Binder design against an MPN domain-containing protein: a walk through one interface

The surface covered by the binder is a shallow, mixed patch of the target. Helices supply much of it, with exposed hydrophobic and aromatic side chains set among acidic and basic ones, while short strands and a loop add greasy side chains and open backbone groups. The target is an MPN domain-containing protein from Planctomycetota, and the binder is a 92-residue helical miniprotein.

Target sequence: MLKLEIPNDIFADMLAQARAEAPIECCGILAGSGGRVEKLYKIANAESRNDHFMMEPEQQFAAVKDIRSASLDMLAIYHSHPETPARPSAEDIRLALTPGVVYLIVSLHGSNGGLAVKGFQIEDGNVTEVPVEVLQK

Starting binder sequence: QKSLEDLAEELTEEIIEKIEEEIRREGMSEEVVRYYRKLIRFVLKVLAKAKNEDDFEDVLYFIRLYFGRNPNIDRFATEAVLRLFRRLRAAR

The predicted pose of the binder on its target:
């Protein structure tokens, strides 16, 4: 199983987005190569609901276009759970339509009320956890 | 004689109808259908304004990235892009 490696500065930026947009779910795309994230694309949530997210289509297309031009791979699609654990909901599983990416969940309400970040591979409704490592330097 | 914009609109409606049919056949919710309708309509509007081959490659890359898991949806969307590409190359 692939491991997702996230540089600390990118992780901090993603976390800041999640905190700033709470209690609305934030979302975006992480791109890079060989499982190591190199670039963060923050994308507006097209829905104003706290129980799912939909990436705004224009920003999503712009991000994918930039990923292609930079010769990077889409490694992860992320969203936040401001008030629930880092586990995909039934809705998250149904909407996990992009093949070959890690679905990364940033929870602001982990089991002890702290931060929890988990990655998942979701194929045909089957969920498998993917190791996620935040790189210190 | 129809413009590329008119042809793109006609192909858009046909493609969306077939994609919605396939998404429903897969048992996906109406919420998922609405999401894909918005996404496909946006992508086809971008394609209708394409000026060069790189614009088409961007659209094809996007479609393959999001629809590659479902071969029926991937096939319909790819064929739509190719139809518009062929008409653009033939147009004066």
């Amino acid at each position: 199983m692939l491991k997702l490696e996230i540089p600390n500065d990118i992780f901090a930026d993603m976390l800041a987005q999640a905190r700033a947009e709470a209690p609305i779910e934030c979302c975006g795309i992480l791109a890079g190569s060989g499982g190591r994230v190199e670039k963060l694309y923050k994308i507006a949530n097209a829905e104003s609901r706290n129980d799912h997210f939909m990436m705004e289509p224009e920003q999503q297309f712009a991000a994918v276009k930039d990923i292609r031009s930079a010769s990077l791979d889409m490694l992860a699609i992320y969203h936040s759970h401001p008030e629930t654990p880092a586990r995909p909901s039934a809705e998250d599983i149904r909407l996990a339509l992009t093949p070959g990416v890690v679905y990364l969940i940033v929870s602001l309400h982990g089991s002890n009320g702290g931060l929890a970040v988990k990655g998942f591979q979701i194929e045909d409704g089957n969920v498998t956890e993917v190791p996620v490592e935040v790189l210190q330097k | 004689q129809k413009s590329l914009e008119d042809l793109a609109e006609e192909l858009t409606e046909e493609i969306i109808e077939k994609i919605e049919e396939e998404i429903r056949r897969e048992g996906m919710s109406e919420e998922v259908v609405r999401y894909y309708r918005k996404l496909i309509r946006f992508v086809l509007k971008v394609l209708a304004k394409a000026k060069n081959e790189d614009d088409f490659e961007d659209v094809l890359y996007f479609i393959r990235l999001y629809f590659g898991r479902n071969p029926n949806i991937d096939r319909f969307a790819t064929e739509a892009v190719l139809r518009l590409f062929r008409r653009l190359r033939a147009a004066r």

Both the structures and the effects on binding described here are computed, plausible estimates from a structure prediction model, and nothing was measured.

In the starting design, helices 2 and 3 of the binder did most of the work. Helix 2 ran over target residues M54, P57, F61 and L95, while helix 3 covered Q60, F61, V64, R68 and M74. Binder R69, in the loop that follows, reached the target's 96 to 99 loop.

The first step made one substitution, E31→D in helix 2. The predicted binding outcome, with the best design so far as the point of comparison, was a wash, and the starting design was kept. Binder E31 had hydrogen-bonded to target H52 and packed against H52 and M54, close to the like-charged E91. D31 kept only the uneasy closeness to E91. Its shorter side chain probably could not reach H52, but R69 gained a salt bridge with target E123, which may have compensated.

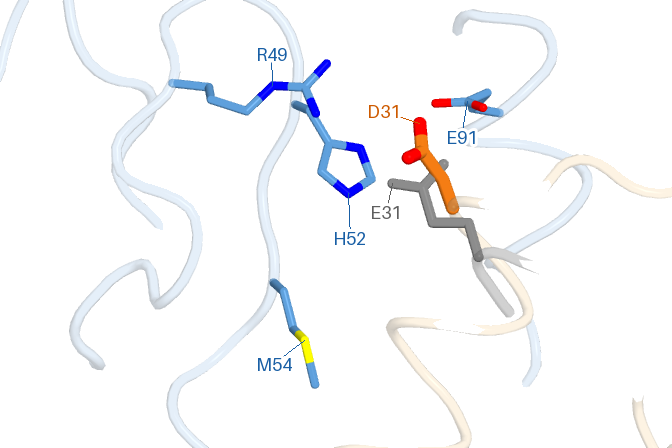
E31→D on the binder, with target residues R49, H52, M54 and E91; the old side chain is gray, the new one orange and the target blue. Dashes in these pictures mark polar contacts in a single prediction; the text goes by what most predictions agree on, which may be fewer bonds.

The next step combined E31→D with V46→A, also in helix 2, and R75→K in helix 4. The predicted affinity showed no departure from the best design so far, which stayed as it was. D31 lost H52 and M54 but formed a salt bridge with target R94. A46 still touched F61, as V46 had, and position 75 had no steady contact before or after. R69 again gained E123, while M28 lost L97 and L39 lost P57. These gains and losses may roughly have cancelled.

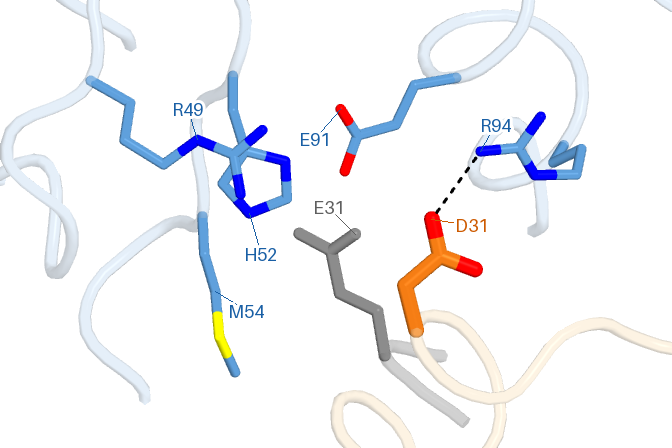
E31→D from the triple substitution, with target residues R49, H52, M54, E91 and R94.

Then came three substitutions at once: Y36→D in helix 2, with D58→T and L65→N in helix 3. According to the prediction, this variant bound the target far worse than the best design so far, and it was dropped. Y36 had packed on target L97, D58 had paired with R68 and rested on K65, and L65 had sat against V64 and M74. The model could not place the new side chains reliably, so their contacts cannot be read. Putting polar groups where Y36 and L65 met greasy residues is a likely cost, but the three effects cannot be separated.

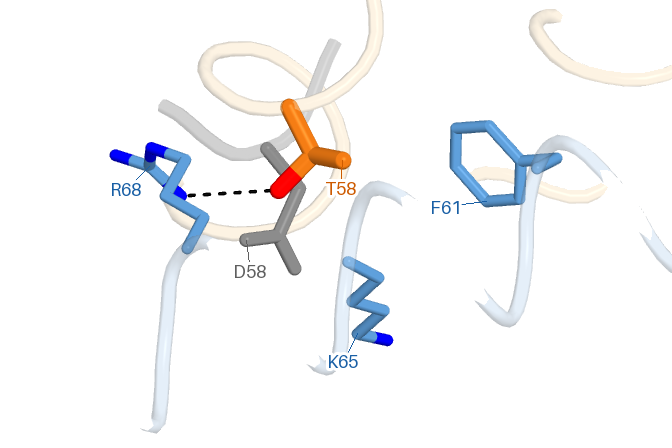
D58→T from the triple substitution, with target residues F61, K65 and R68.

The following step paired F42→E in helix 2 with D54→N in helix 3. The predicted effect on binding was positive, and both substitutions were carried forward. F42 had packed on target P57, E58 and F61; E42 kept P57 and E58 but lost F61, and its charge lay near that of E58. D54's salt bridge with R68 became a hydrogen bond from N54. R69 gained E123, and E31 lost its packing on H52. These contacts do not clearly explain the gain, nor do they show which substitution deserves it.

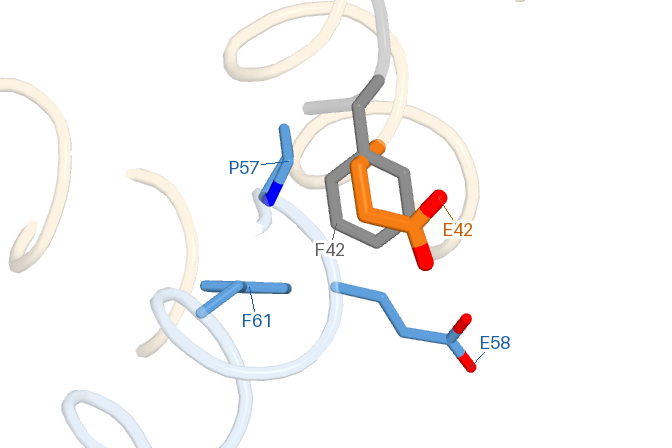
F42→E from the double substitution, with target residues P57, E58 and F61.

L39→N in helix 2 was next tried together with R69→K in the loop. The predicted change in binding was a decrease, so neither was kept. L39 had packed on target P57 and Q60, and N39 made only glancing contact with them. K69 held on to P99 and the salt bridge with E123, and added a hydrogen bond to the backbone of I122. Losing a hydrophobic side chain at 39 is the likelier cause, though the pair was not separated here.

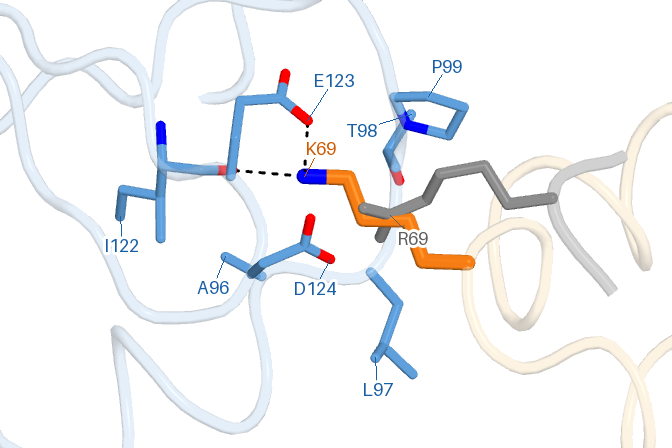
R69→K from the double substitution, with target residues A96, L97, T98, P99, I122, E123 and D124.

The next pair was Y35→T in helix 2 and V59→I in helix 3. Relative to the best design so far, it was predicted to weaken the association with the target, and it was set aside. Y35 had packed on M54 and hydrogen-bonded to Q60 and to the backbone of M55. T35 gave all of that up and touched L95 instead. I59 packed more firmly on F61 than V59 had. The small, partly polar threonine probably made poor use of a greasy spot, but the two changes came together.

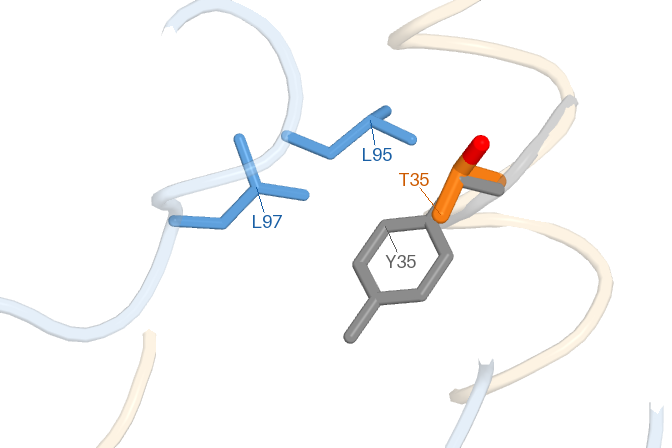
Y35→T from the double substitution, with the old binder laid onto the new pose and target residues L95 and L97.

V46→A then returned by itself, in the design that now carried E42 and N54. The predicted binding outcome against the best design so far was a gain, and A46 was carried forward. V46 had no steady contact in this version of the complex, whereas A46 packed on target F61. A smaller side chain may have let the helix sit more comfortably beside that aromatic ring.

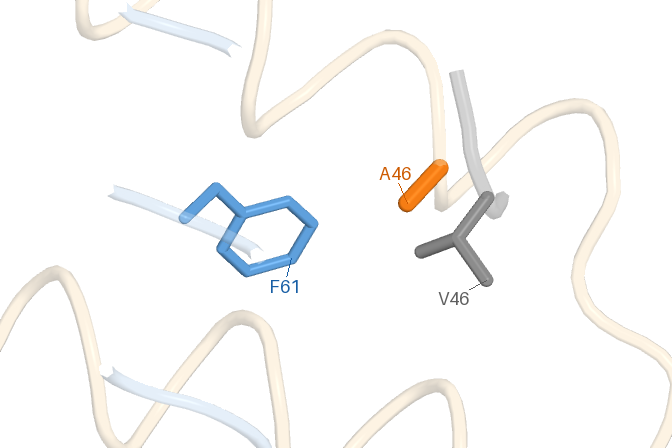
V46→A on the binder, with target residue F61.

Three substitutions followed together: E31→F and E42→D in helix 2, and E57→P in helix 3. The predicted affinity fell far below that of the best design so far, which was left unchanged. E31 had hydrogen-bonded to H52, E42 had packed on P57 and E58, and E57 had formed a salt bridge with R68. None of the new side chains was placed with confidence. Proline commonly disrupts helices, so E57→P is a plausible culprit, but the set cannot be untangled.

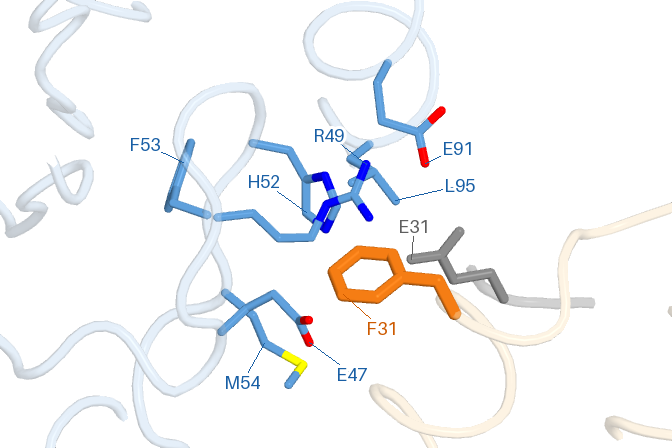
E31→F from the triple substitution, with target residues E47, R49, H52, F53, M54, E91 and L95.

The next step replaced the new alanine, A46→R. According to the prediction, this variant bound the target worse than the best design so far, and A46 stayed. R46 still packed on target F61, but L39 lost its contact with Q60. A long, charged side chain was probably too bulky for a place where alanine had done better than valine.

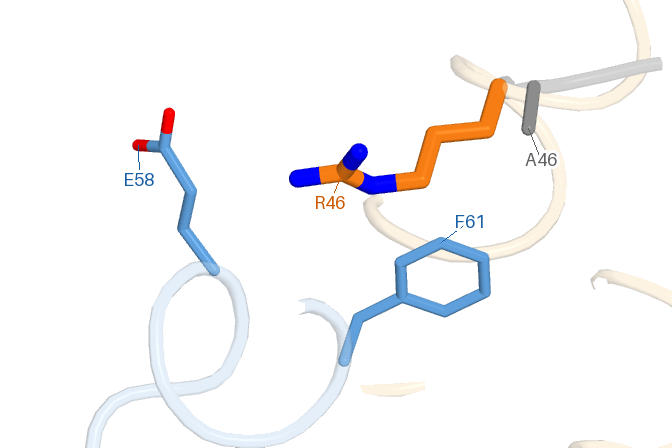
A46→R on the binder, with target residues E58 and F61.

F62→V, in helix 3, came next. Its predicted effect on binding was negative, so F62 was retained. V62 still touched F61 and V64, the same target residues as F62, but neighbouring L65 lost V64. Valine is smaller and has no aromatic ring, so it probably covered less of this hydrophobic patch.

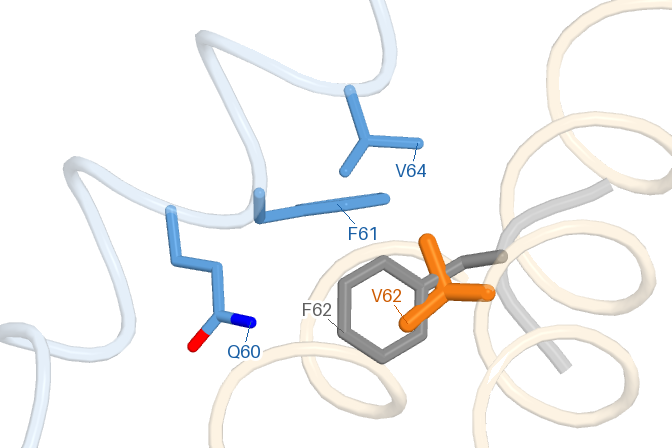
F62→V on the binder, with target residues Q60, F61 and V64.

One helical turn or so from the patch's center, Y61→V was tried in helix 3. The predicted change in binding was a large decrease, and Y61 was kept. The tyrosine had packed on both V64 and R68 of the target; V61 kept R68 alone. The smaller side chain probably could not span both residues.

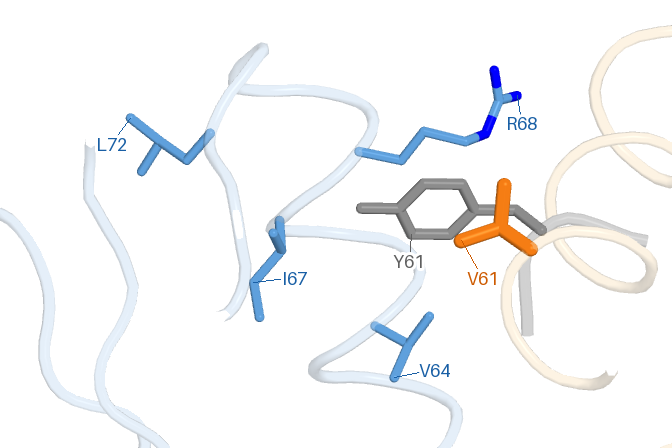
Y61→V on the binder, with target residues V64, I67, R68 and L72.

L65→F, also in helix 3, enlarged a side chain instead. Relative to the best design so far, it was predicted to weaken the association with the target greatly, and L65 remained. L65 had packed on V64 and M74. F65 kept M74 and picked up T98, but lost V64. The larger ring was probably a poor fit for the space that leucine filled.

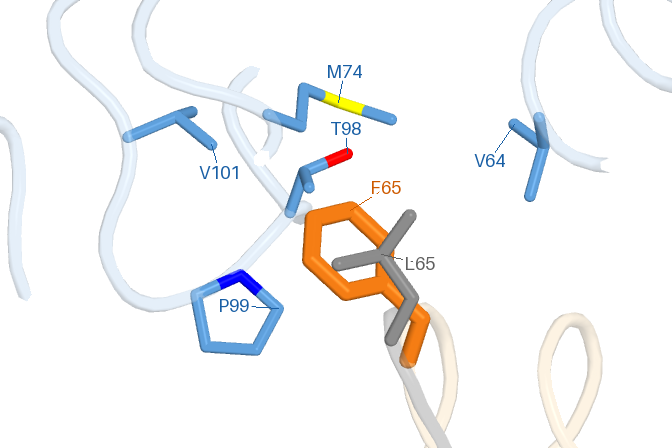
L65→F on the binder, with target residues V64, M74, T98, P99 and V101.

The next step joined E10→K in helix 1, Y66→N in helix 3 and A77→L in helix 4. The predicted binding outcome, compared with the best design so far, was a gain, and all three were carried forward. Positions 10 and 77 had no steady target contact before or after. Y66 had hydrogen-bonded to Q60 and packed on T98; N66 kept only the hydrogen bond. Elsewhere, Y35 gained A46 and P57 and D58 gained packing on R68, while M28 and Y36 lost L97 and L39 lost Q60. This mixture does not explain the gain, and no single substitution can claim it.

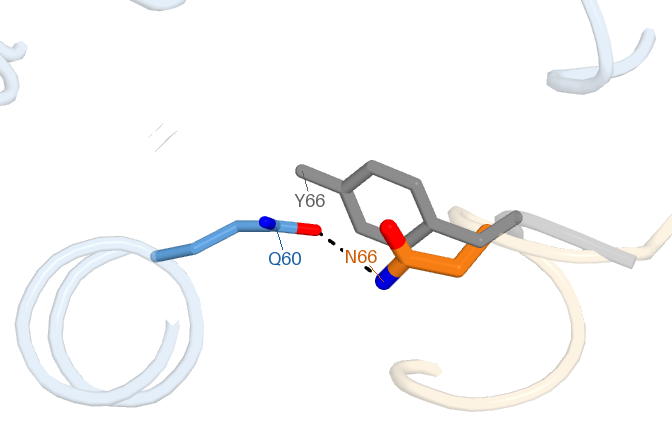
Y66→N from the triple substitution, with the old binder laid onto the new pose and target residue Q60.

Position 35 in helix 2 was then revisited with Y35→V. The predicted affinity improved over the best design so far, and V35 was carried forward. Y35 had packed on A46, M54, M55 and P57 of the target and hydrogen-bonded to Q60 and the backbone of M55. V35 packed on M54 and L95 only. Its compact, wholly hydrophobic side chain probably suits those two neighbors. Around it, R34 gained a salt bridge with E47, Y36 regained L97 and K38 packed on M54, while E31 lost its salt bridge with R49.

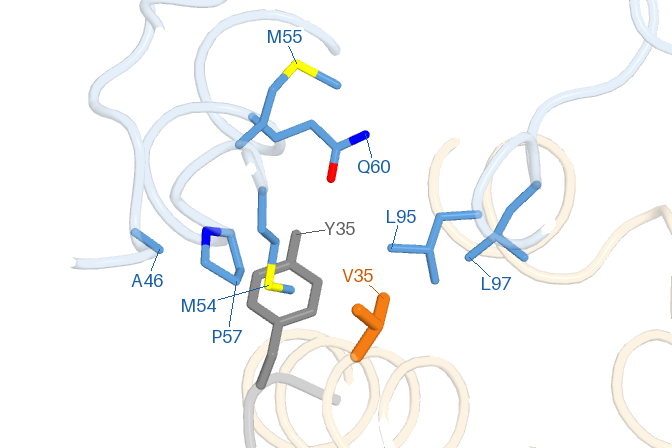
Y35→V on the binder, with target residues A46, M54, M55, P57, Q60, L95 and L97.

E31→D came back in this new setting, together with R87→I in helix 4. According to the prediction, the variant bound the target no differently from the best design so far, which was kept. E31 had packed on E91 despite the like charge and formed a salt bridge with R94. D31 preserved the salt bridge, which may be why little changed. Position 87 had no steady target contact either way.

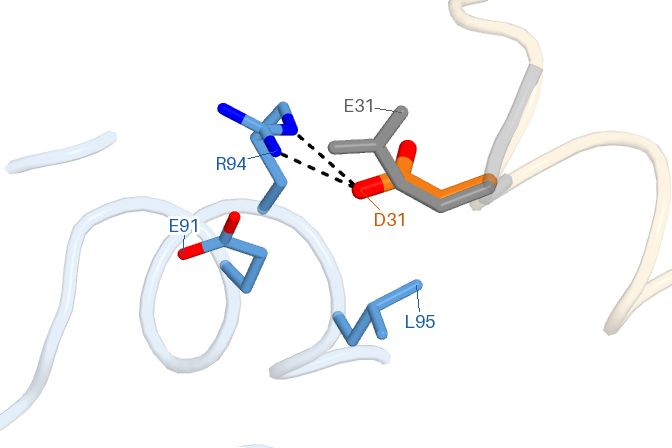
E31→D from the double substitution, with target residues E91, R94 and L95.

R69→K was next tested alone in the loop. Its predicted effect on binding was neutral, and R69 stayed. R69 had hydrogen-bonded to the backbone of A96, T98 and I122, packed on L97 and P99, and paired with E123. K69 lost only the bond to T98. Lysine keeps the positive charge, which probably accounts for the similar result.

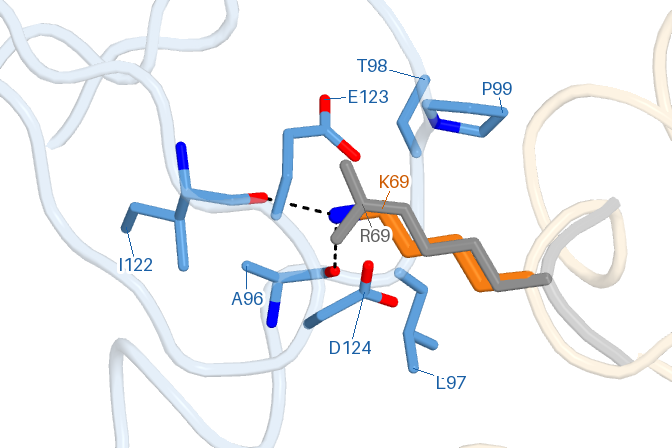
R69→K on the binder, with target residues A96, L97, T98, P99, I122, E123 and D124.

A further step combined E57→A in helix 3 with R69→L. The predicted change in binding was none, and neither substitution was adopted. A57 lost the salt bridge with R68, and L69 lost every hydrogen bond and the salt bridge with E123, keeping only its packing on L97 and P99. The contacts alone would have suggested a loss; perhaps that remaining hydrophobic packing was enough.

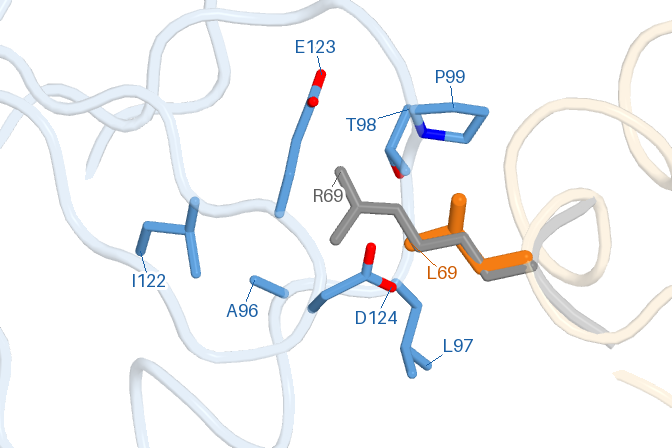
R69→L from the double substitution, with target residues A96, L97, T98, P99, I122, E123 and D124.

The best design overall was therefore the one that took up Y35→V. Relative to the start it carries E10→K, Y35→V, F42→E, V46→A, D54→N, Y66→N and A77→L, and it was predicted to bind far better than the starting design.

Best binder sequence: QKSLEDLAEKLTEEIIEKIEEEIRREGMSEEVVRVYRKLIREVLKALAKAKNENDFEDVLYFIRLNFGRNPNIDRFLTEAVLRLFRRLRAAR

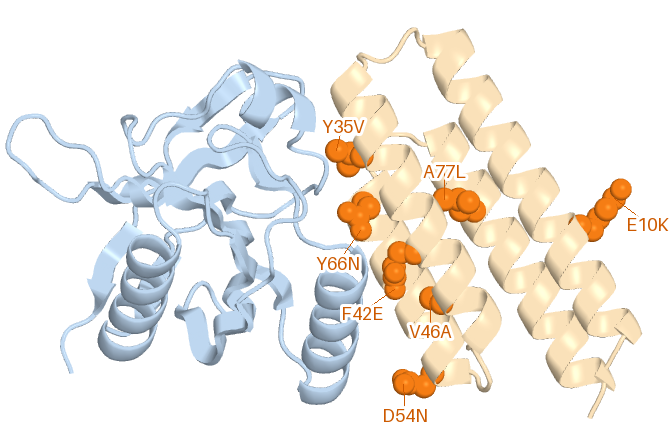
The whole complex, with the target in pale blue, the binder in pale orange, and the side chains that differ from the start as orange spheres.

What this target wants, as far as the predictions favor anything, is a well-fitted hydrophobic core with charged and polar groups around it. On helix 3, binder Y61 and F62 should stay large and aromatic over F61, V64 and R68, since valine was worse at either place. Position 65 favors leucine; phenylalanine was much worse, and asparagine appeared only in a failing trio. On helix 2, position 46 wants something small beside F61, with alanine ahead of valine in the later design and of arginine. Position 35 favors compact, hydrophobic valine near M54 and L95; threonine did poorly, though alongside another change. Leucine at 39 also looks worth keeping, with the same caution.

Around the rim, acidic and polar residues at 54, 57 and 58 can engage target R68, but losing E57's salt bridge made no clear difference when paired with R69→L. Position 31 tolerates either acid, and position 69 tolerates lysine and apparently leucine, so rich polar contacts there need not mean stronger predicted binding. Glutamate at 42 and asparagine at 66 arrived in favorable combinations, so their own shares remain unknown. The things to avoid are shrinking the aromatics of helix 3, crowding positions 46 and 65, and, more tentatively, placing polar groups against the hydrophobic patch or proline within helix 3.